# Reshaping an antibody against a Klebsiella phage tail assembly protein

The target is a phage tail assembly protein from Klebsiella pneumoniae: MTESKTIPGNTAEIKLDFPFTTLGGVEISTVTMRSPTVRDRLINLKSNKPESDATLDLIANLCGLEASDLMNMEVSDYFLLEKQFNVFLLPLAKRAKVK

The starting antibody Fv, numbered sequentially along each chain, is: VH: QVQLKQSGPGLVQPSQSLSITCTVSGFLINLYNIHWVRQSPGKGLEWLGVIEFYGDTEYNTPFTSRLSINKDNSKSQVFFKMNSLQSNDTAIYYCARGRLIQPGALLYWGQGTLVTVSA VL: DILLTQSPVILSVSPGERVSFSCRASQSVFGELHWYQQRTNGSPRLLIKYEKTLMSGIPSRFSGSGSGTDFTLSINSVESEDIADYYCQQSFSYPLTFGAGTKLELK

Co-folded model of the target and the binder:
Amino acid sequence: MTESKTIPGNTAEIKLDFPFTTLGGVEISTVTMRSPTVRDRLINLKSNKPESDATLDLIANLCGLEASDLMNMEVSDYFLLEKQFNVFLLPLAKRAKVK
Amino acid sequence: QVQLKQSGPGLVQPSQSLSITCTVSGFLINLYNIHWVRQSPGKGLEWLGVIEFYGDTEYNTPFTSRLSINKDNSKSQVFFKMNSLQSNDTAIYYCARGRLIQPGALLYWGQGTLVTVSA
Amino acid sequence: DILLTQSPVILSVSPGERVSFSCRASQSVFGELHWYQQRTNGSPRLLIKYEKTLMSGIPSRFSGSGSGTDFTLSINSVESEDIADYYCQQSFSYPLTFGAGTKLELK
Repeated sequence: MTESKTIPGNTAEIKLDFPFTTLGGVEISTVTMRSPTVRDRLINLKSNKPESDATLDLIANLCGLEASDLMNMEVSDYFLLEKQFNVFLLPLAKRAKVK
Repeated sequence: QVQLKQSGPGLVQPSQSLSITCTVSGFLINLYNIHWVRQSPGKGLEWLGVIEFYGDTEYNTPFTSRLSINKDNSKSQVFFKMNSLQSNDTAIYYCARGRLIQPGALLYWGQGTLVTVSA
Repeated sequence: DILLTQSPVILSVSPGERVSFSCRASQSVFGELHWYQQRTNGSPRLLIKYEKTLMSGIPSRFSGSGSGTDFTLSINSVESEDIADYYCQQSFSYPLTFGAGTKLELK
């Protein structure tokens, strides 16, 4: 792989400990997450779905996946995605504080 | 399945310290902010402070000199300590977790700890 | 600090009546306005987030409206289980602040 790196600002790559297969048959070992836009945030803020479902929809959309694809992930890998989402909400200057 | 369970005795003598432990399940505290709010007859619901997922704290100005919030991510515990209690600190104290995308909207609350400061 | 002023202090109604709870902010809160219900001996329960979006499991008789600085919670037909205190809260800036609450009671 020629490009496995942290991309400042716009996207991040999250390497999984436990690769999984999407419903469309694609094997995923690295998830690329885009930074949320104001539109992404507003869609979630205005959702009246159960909180866990709305969160899963948001994370899946930022990763270019379906919520159903994420349902089969190991939980520890899914938490890496939630962690990266939280990093994107921080000002750039504070992102280095997150471990 | 998200739960916040609070510990701590309710009776405190004047000038003593209050300690409450908020033990959580169903989420990791290194991913979510934990807020502390108290409720008293005189002041209603009053935000005391927050420990953010990455460890920084913010305290409401009147409490900055006597409030300390700490956590242990591995034990899923948040520790609330307030010094120099007086009778007007009698209140129900809550820990609460915000939503992921809107951390100041307080979705999950502990059961509350009634704290009575005897005169 | 952003002050939230709730009125009235008490609403006394009969079952089936429509009621409205007012919350006014001292400055714009840019959608970061939430409503909570608190029954006797209970913890606050988030009813409405982001001005008007009902949380999952909240009955449709509840609704939120308003924008900017003036916000309203409404119950279109009060039921006995709705007897509680109602609070607005802003999360636009620290410190987070709550209104003083409105008590809903039956006549």

All structures and binding outcomes here are computed, not measured.

## Heavy Y54->W / light Y50->F

Is this design predicted to hold the target more firmly than the starting antibody? No, far less firmly. Originally, heavy Y54 rests on target L90, K97 and V98, and light Y50 on target L42, L45 and K46. Both substitutions keep an aromatic ring and remove a hydroxyl, but the new complex cannot be modelled reliably, so the cause is unclear.

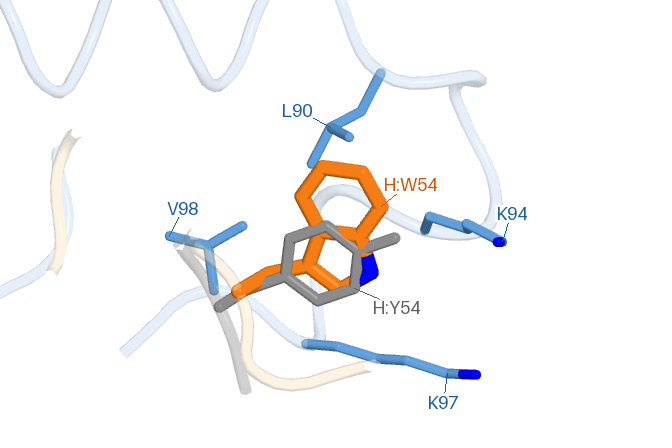
Heavy Y54->W, with the old side chain gray, the new one orange, and target L90, K94, K97 and V98 blue. Dashes in these pictures mark polar contacts in a single prediction; the text counts only contacts that most of the models share.

## Heavy L28->V / heavy I101->P

Does predicted binding get better or worse with this pair? Worse. Heavy V28 still meets target F79. Proline at heavy 101, however, trades isoleucine's contacts with target R41, N44, L58 and F85 for N86, L89 and L90, suggesting that the stiffened loop sits differently.

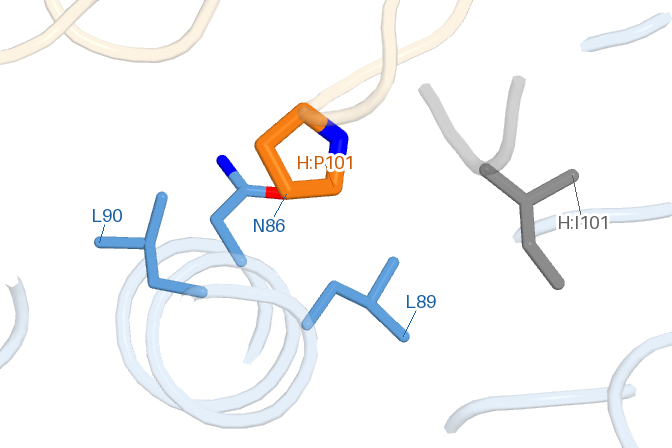
Heavy I101->P near target N86, L89 and L90, with the old binder laid onto the new pose.

## Heavy Y54->V / heavy R99->T / heavy Y108->K

Would these substitutions change modelled binding? Yes, it weakens. Heavy V54 reaches only target L90, and heavy T99 loses arginine's salt bridge to target E51 and hydrogen bond to N44. Heavy 108 grazes target E51 either way, so the other two are likelier causes.

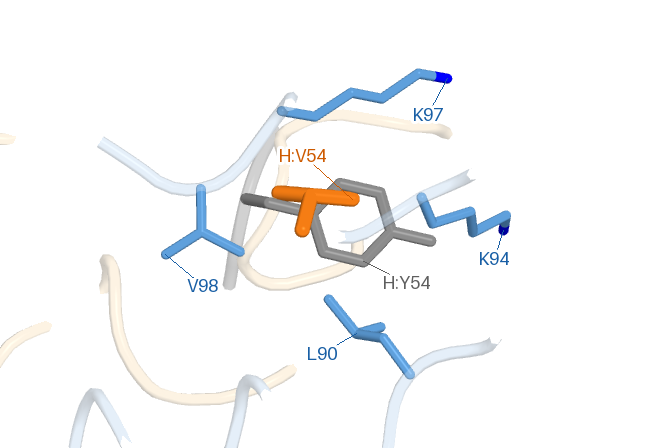
Heavy Y54->V beside target L90, K94, K97 and V98.

## Light K49->L / light T53->W

Should we expect a firmer hold from this design? No, a far weaker one. Light K49 hydrogen-bonds to the backbone of target N44, L45 and S47, which leucine's side chain cannot do; it simply lies against L45. Light W53 touches target L45 and K46 in place of K46 and N48. The added bulk probably cannot repay the lost bonds.

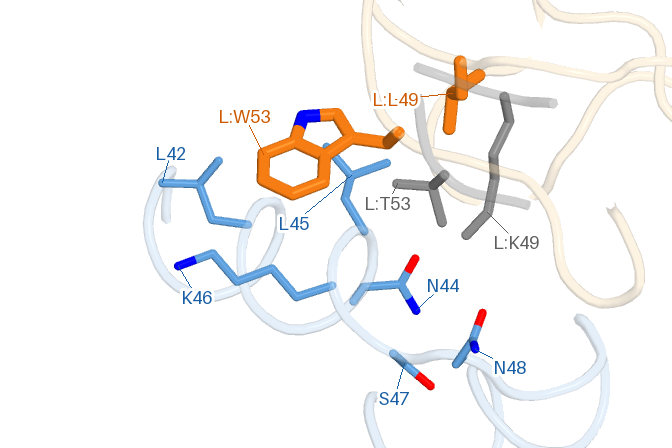
Light K49->L / light T53->W around target N44, L45, K46, S47 and N48.

## Heavy L31->Y / heavy Q102->F

Is computed binding better or worse with these aromatics? Far worse. Heavy L31 normally nestles against target F79 and K83, and heavy Q102 against target L45. The rings may be too large, but there is no dependable structure to check.

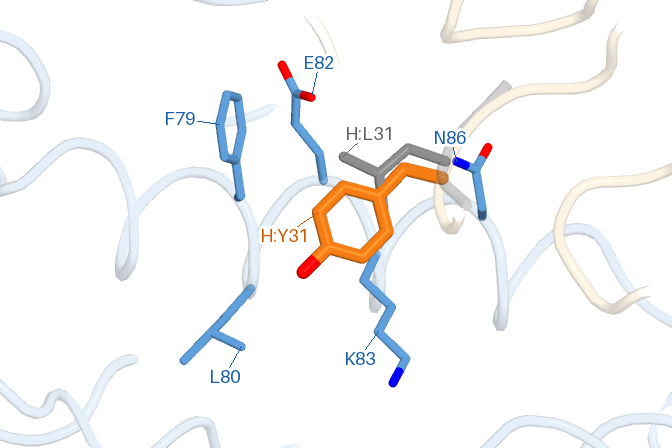
Heavy L31->Y near target F79, E82, K83 and N86.

## Heavy L31->K / heavy Y54->D / light L54->N

Would this trio alter predicted binding? Yes, it becomes much weaker. Charges replace two heavy-chain side chains that cover target F79, L90 and V98, while light L54 only skims target N48. Charge plausibly suits those greasy patches poorly, though the new pose is too uncertain to tell.

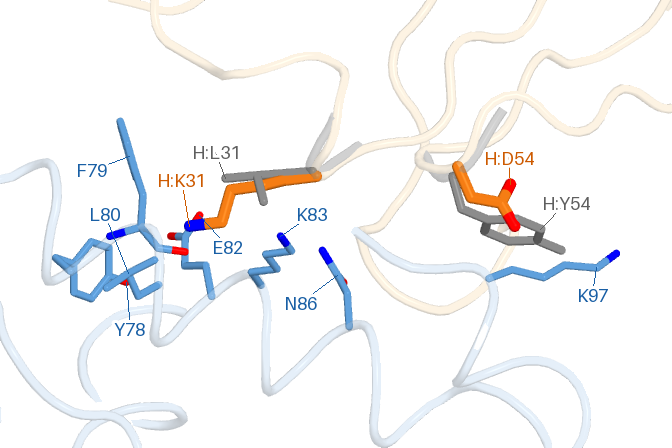
Heavy L31->K / heavy Y54->D, laid onto the earlier design's pose, near target F79, K83, N86 and K97.

## Heavy R99->T / heavy L107->W / light S56->W

Does this design tighten the modelled grip? No, it loosens it greatly. Heavy 99 and 107 stay against target E51, and light W56 adds target K49 to its position's contact with P50. But arginine's polar bonds vanish, as do those from light K49 to the target backbone, which may outweigh the extra packing.

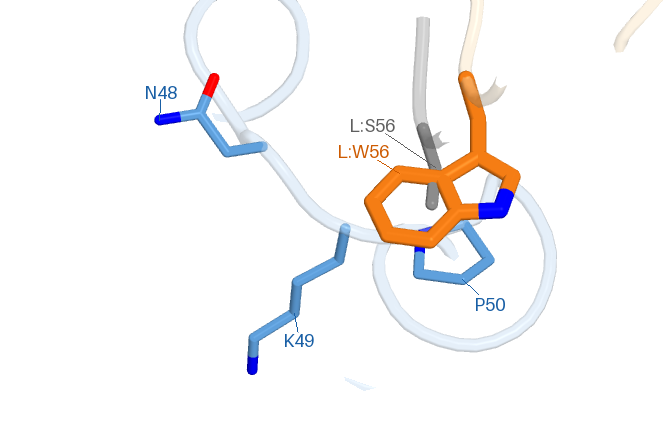
Light S56->W beside target N48, K49 and P50.

## Heavy L100->I / light T53->S

Do these conservative substitutions help or hurt predicted binding? They hurt. Heavy I100 keeps target F85 and adds T55 and E82. Light S53 gives up target N48 but bonds to the backbone of L45, while light K49 loses its bond to target N44. These mixed changes offer no clear explanation.

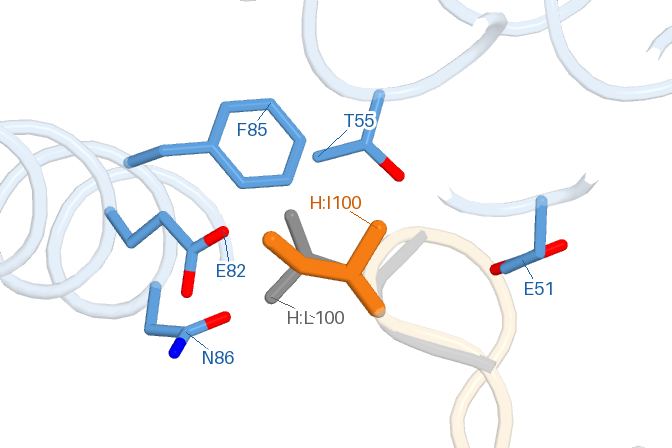
Heavy L100->I among target T55, E82 and F85.

## Heavy G98->D / light K52->D

Would two aspartates make a difference to computed binding? Yes, it strengthens, and this design becomes the running best. Neither original residue contacts the target consistently, nor does heavy D98. Light D52, however, forms a salt bridge with target K46, an appealing explanation that is never tested alone.

Elsewhere, heavy R97 takes over the salt bridge to target E51 from heavy R99. Target R41 trades its bridge with light E32 for a bond to the backbone of heavy I101.

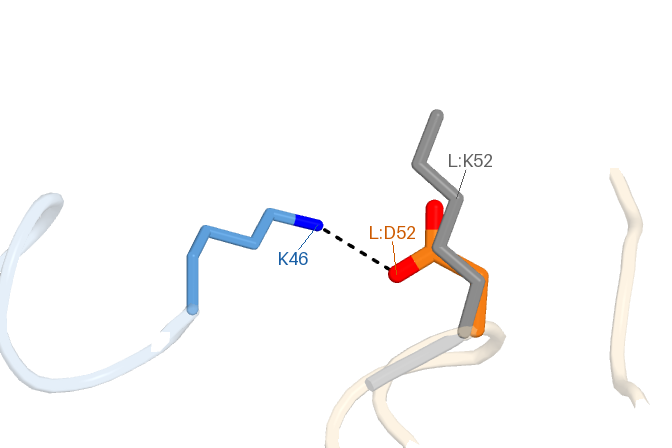
Light K52->D beside target K46.

## Heavy L31->I / heavy L100->F

Is this pair predicted to bind more firmly than the new running best? No, less firmly. Heavy 100, which now sits on target L89 and L90, stays there as phenylalanine. Heavy I31 keeps target F79 and E82 but loses K83, perhaps because isoleucine branches closer to the backbone. Heavy Q102 also loses its bond to the backbone of target N44.

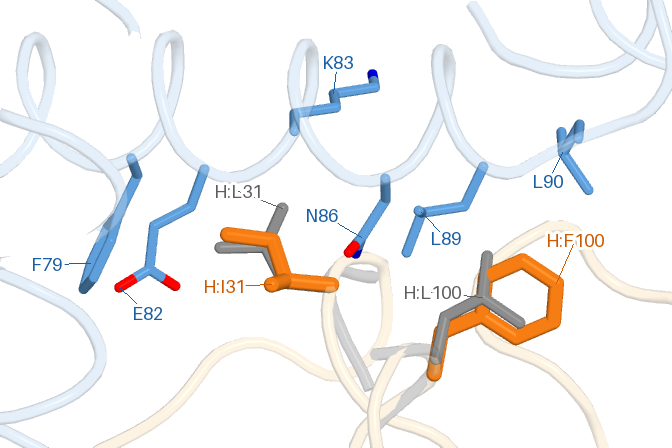
Heavy L31->I / heavy L100->F with target F79, E82, K83, L89 and L90.

## Heavy L100->F / heavy I101->G / light F30->L

Does modelled binding get better or worse here? Better, and all three substitutions carry forward. Heavy 100 leaves target L89 and L90 for E51, T55, E82, F85 and N86, and its backbone bonds to E51. Heavy G101 sheds isoleucine's packing but keeps the backbone bond to target R41. Light 30 makes no lasting contact either way.

The same phenylalanine does not relocate in the previous design, so glycine probably gives it the room or flexibility to move.

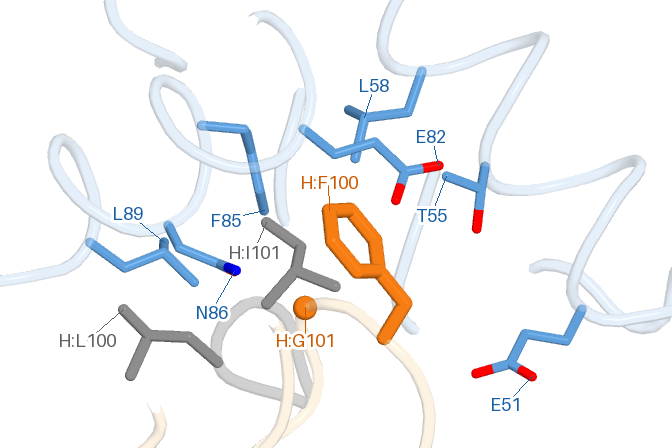
Heavy L100->F / heavy I101->G near target E51, T55, E82 and F85, with the old binder laid onto the new pose.

## Heavy R97->L / light Y50->F

Would this pair shift predicted binding? Yes, it falls sharply. Heavy L97 cannot keep arginine's salt bridge to target E51, and heavy F100 loses its bond there too. Light F50 lies against target L42, L45 and K46, but its position's backbone bond to K46 disappears. Heavy R99 picks up a bridge to target E51, apparently without making up the loss.

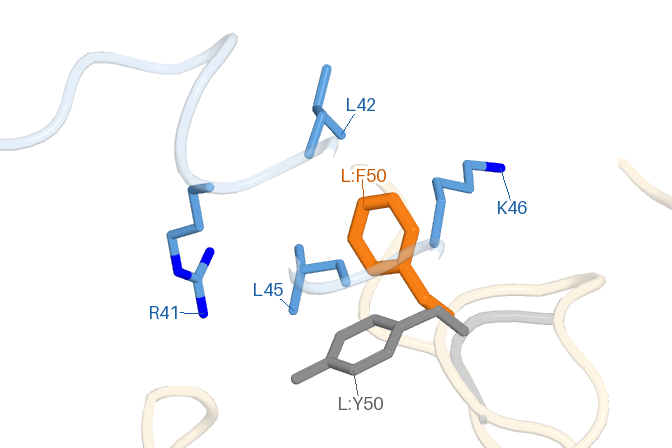
Light Y50->F beside target R41, L42, L45 and K46.

## Heavy L31->I / heavy Y54->T / heavy G101->P

Can we expect tighter binding from these substitutions? No, much looser. Heavy I31 preserves leucine's contacts this time, but heavy T54 keeps only target L90, losing K97 and V98. Heavy P101 touches target N44, L58 and F85 but forfeits the backbone bond to R41. Either loss could contribute.

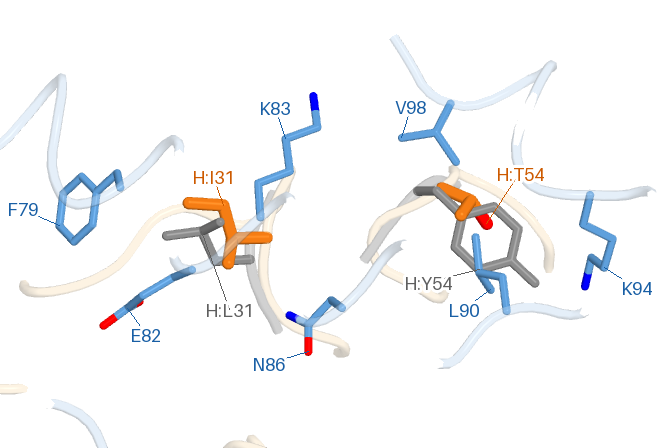
Heavy L31->I / heavy Y54->T with target F79, K83, L90 and V98.

## Heavy F100->G / heavy Y108->T

Is computed binding better or worse without these rings? Far worse. Heavy G100 only brushes target N86 and L89, giving up phenylalanine's broad contact with T55, E82 and F85. Heavy 108 loses just a glancing contact with target E51, so the missing phenylalanine probably matters more.

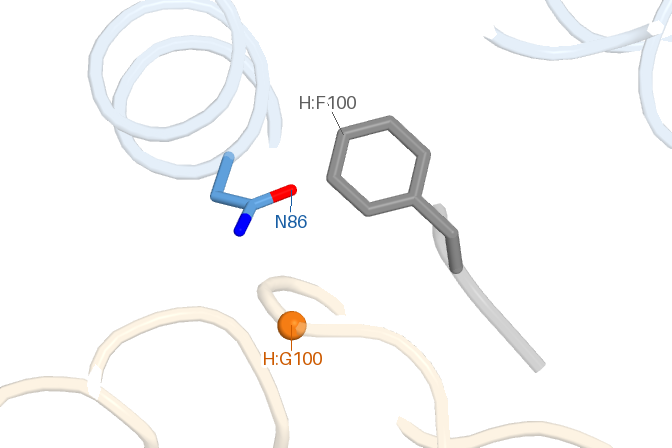
Heavy F100->G near target N86, with the old binder laid onto the new pose.

## Heavy F53->W / heavy R99->I

Would this design's predicted binding differ from the running best's? Yes, it is stronger, and both substitutions are kept. Heavy W53 retains target N86, L90 and V98, and its larger ring also reaches K83 and V87. Heavy I99 stays against target E51 but drops arginine's bond to the backbone of target K49. The wider packing may drive the gain, though neither substitution is tested alone.

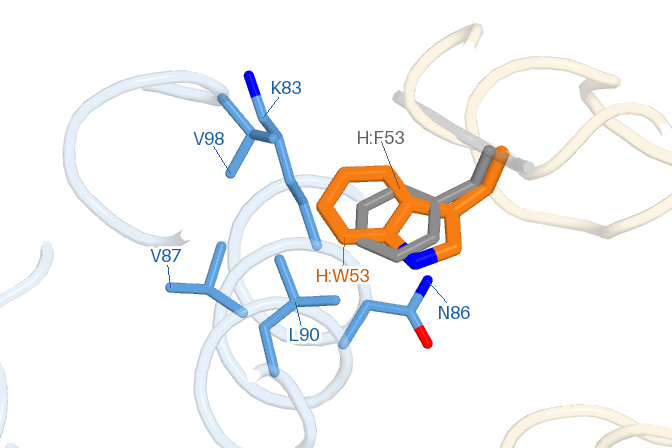
Heavy F53->W among target K83, N86, V87, L90 and V98.

## What this target wants

The overall best design carries heavy F53->W / G98->D / R99->I / L100->F / I101->G and light F30->L / K52->D, and is predicted to bind far better than the starting antibody.

Its sequence is: VH: QVQLKQSGPGLVQPSQSLSITCTVSGFLINLYNIHWVRQSPGKGLEWLGVIEWYGDTEYNTPFTSRLSINKDNSKSQVFFKMNSLQSNDTAIYYCARDIFGQPGALLYWGQGTLVTVSA VL: DILLTQSPVILSVSPGERVSFSCRASQSVLGELHWYQQRTNGSPRLLIKYEDTLMSGIPSRFSGSGSGTDFTLSINSVESEDIADYYCQQSFSYPLTFGAGTKLELK

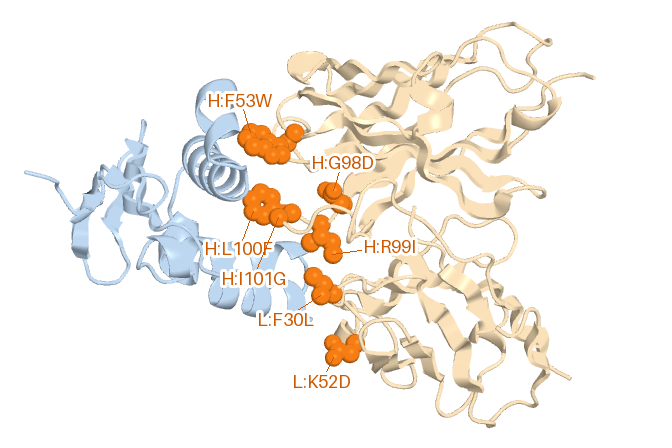
The final complex, with the target pale blue, the binder pale orange and the substituted side chains as orange spheres.

The predictions favor large aromatics against the target's helices: tryptophan at heavy 53 over target V87 and L90, tyrosine at heavy 54 by target L90 and V98, and phenylalanine at heavy 100 against target T55 and F85, with glycine at heavy 101. Leucines at heavy 28 and 31 cover target F79, and heavy 99 need not be charged.

They also favor well-placed polar partners: heavy R97 for target E51, heavy D56 for target K94, heavy Q102 for target N44, light D52 for target K46, and light K49 for the backbone of target L45 and S47, with light Y50 against L45.

They disfavor replacing heavy L31, heavy Y54 or light Y50, putting proline at heavy 101, stripping the ring from heavy 100, and making heavy 97 or light 49 hydrophobic. Because every design changes several residues together, each of these preferences remains an inference.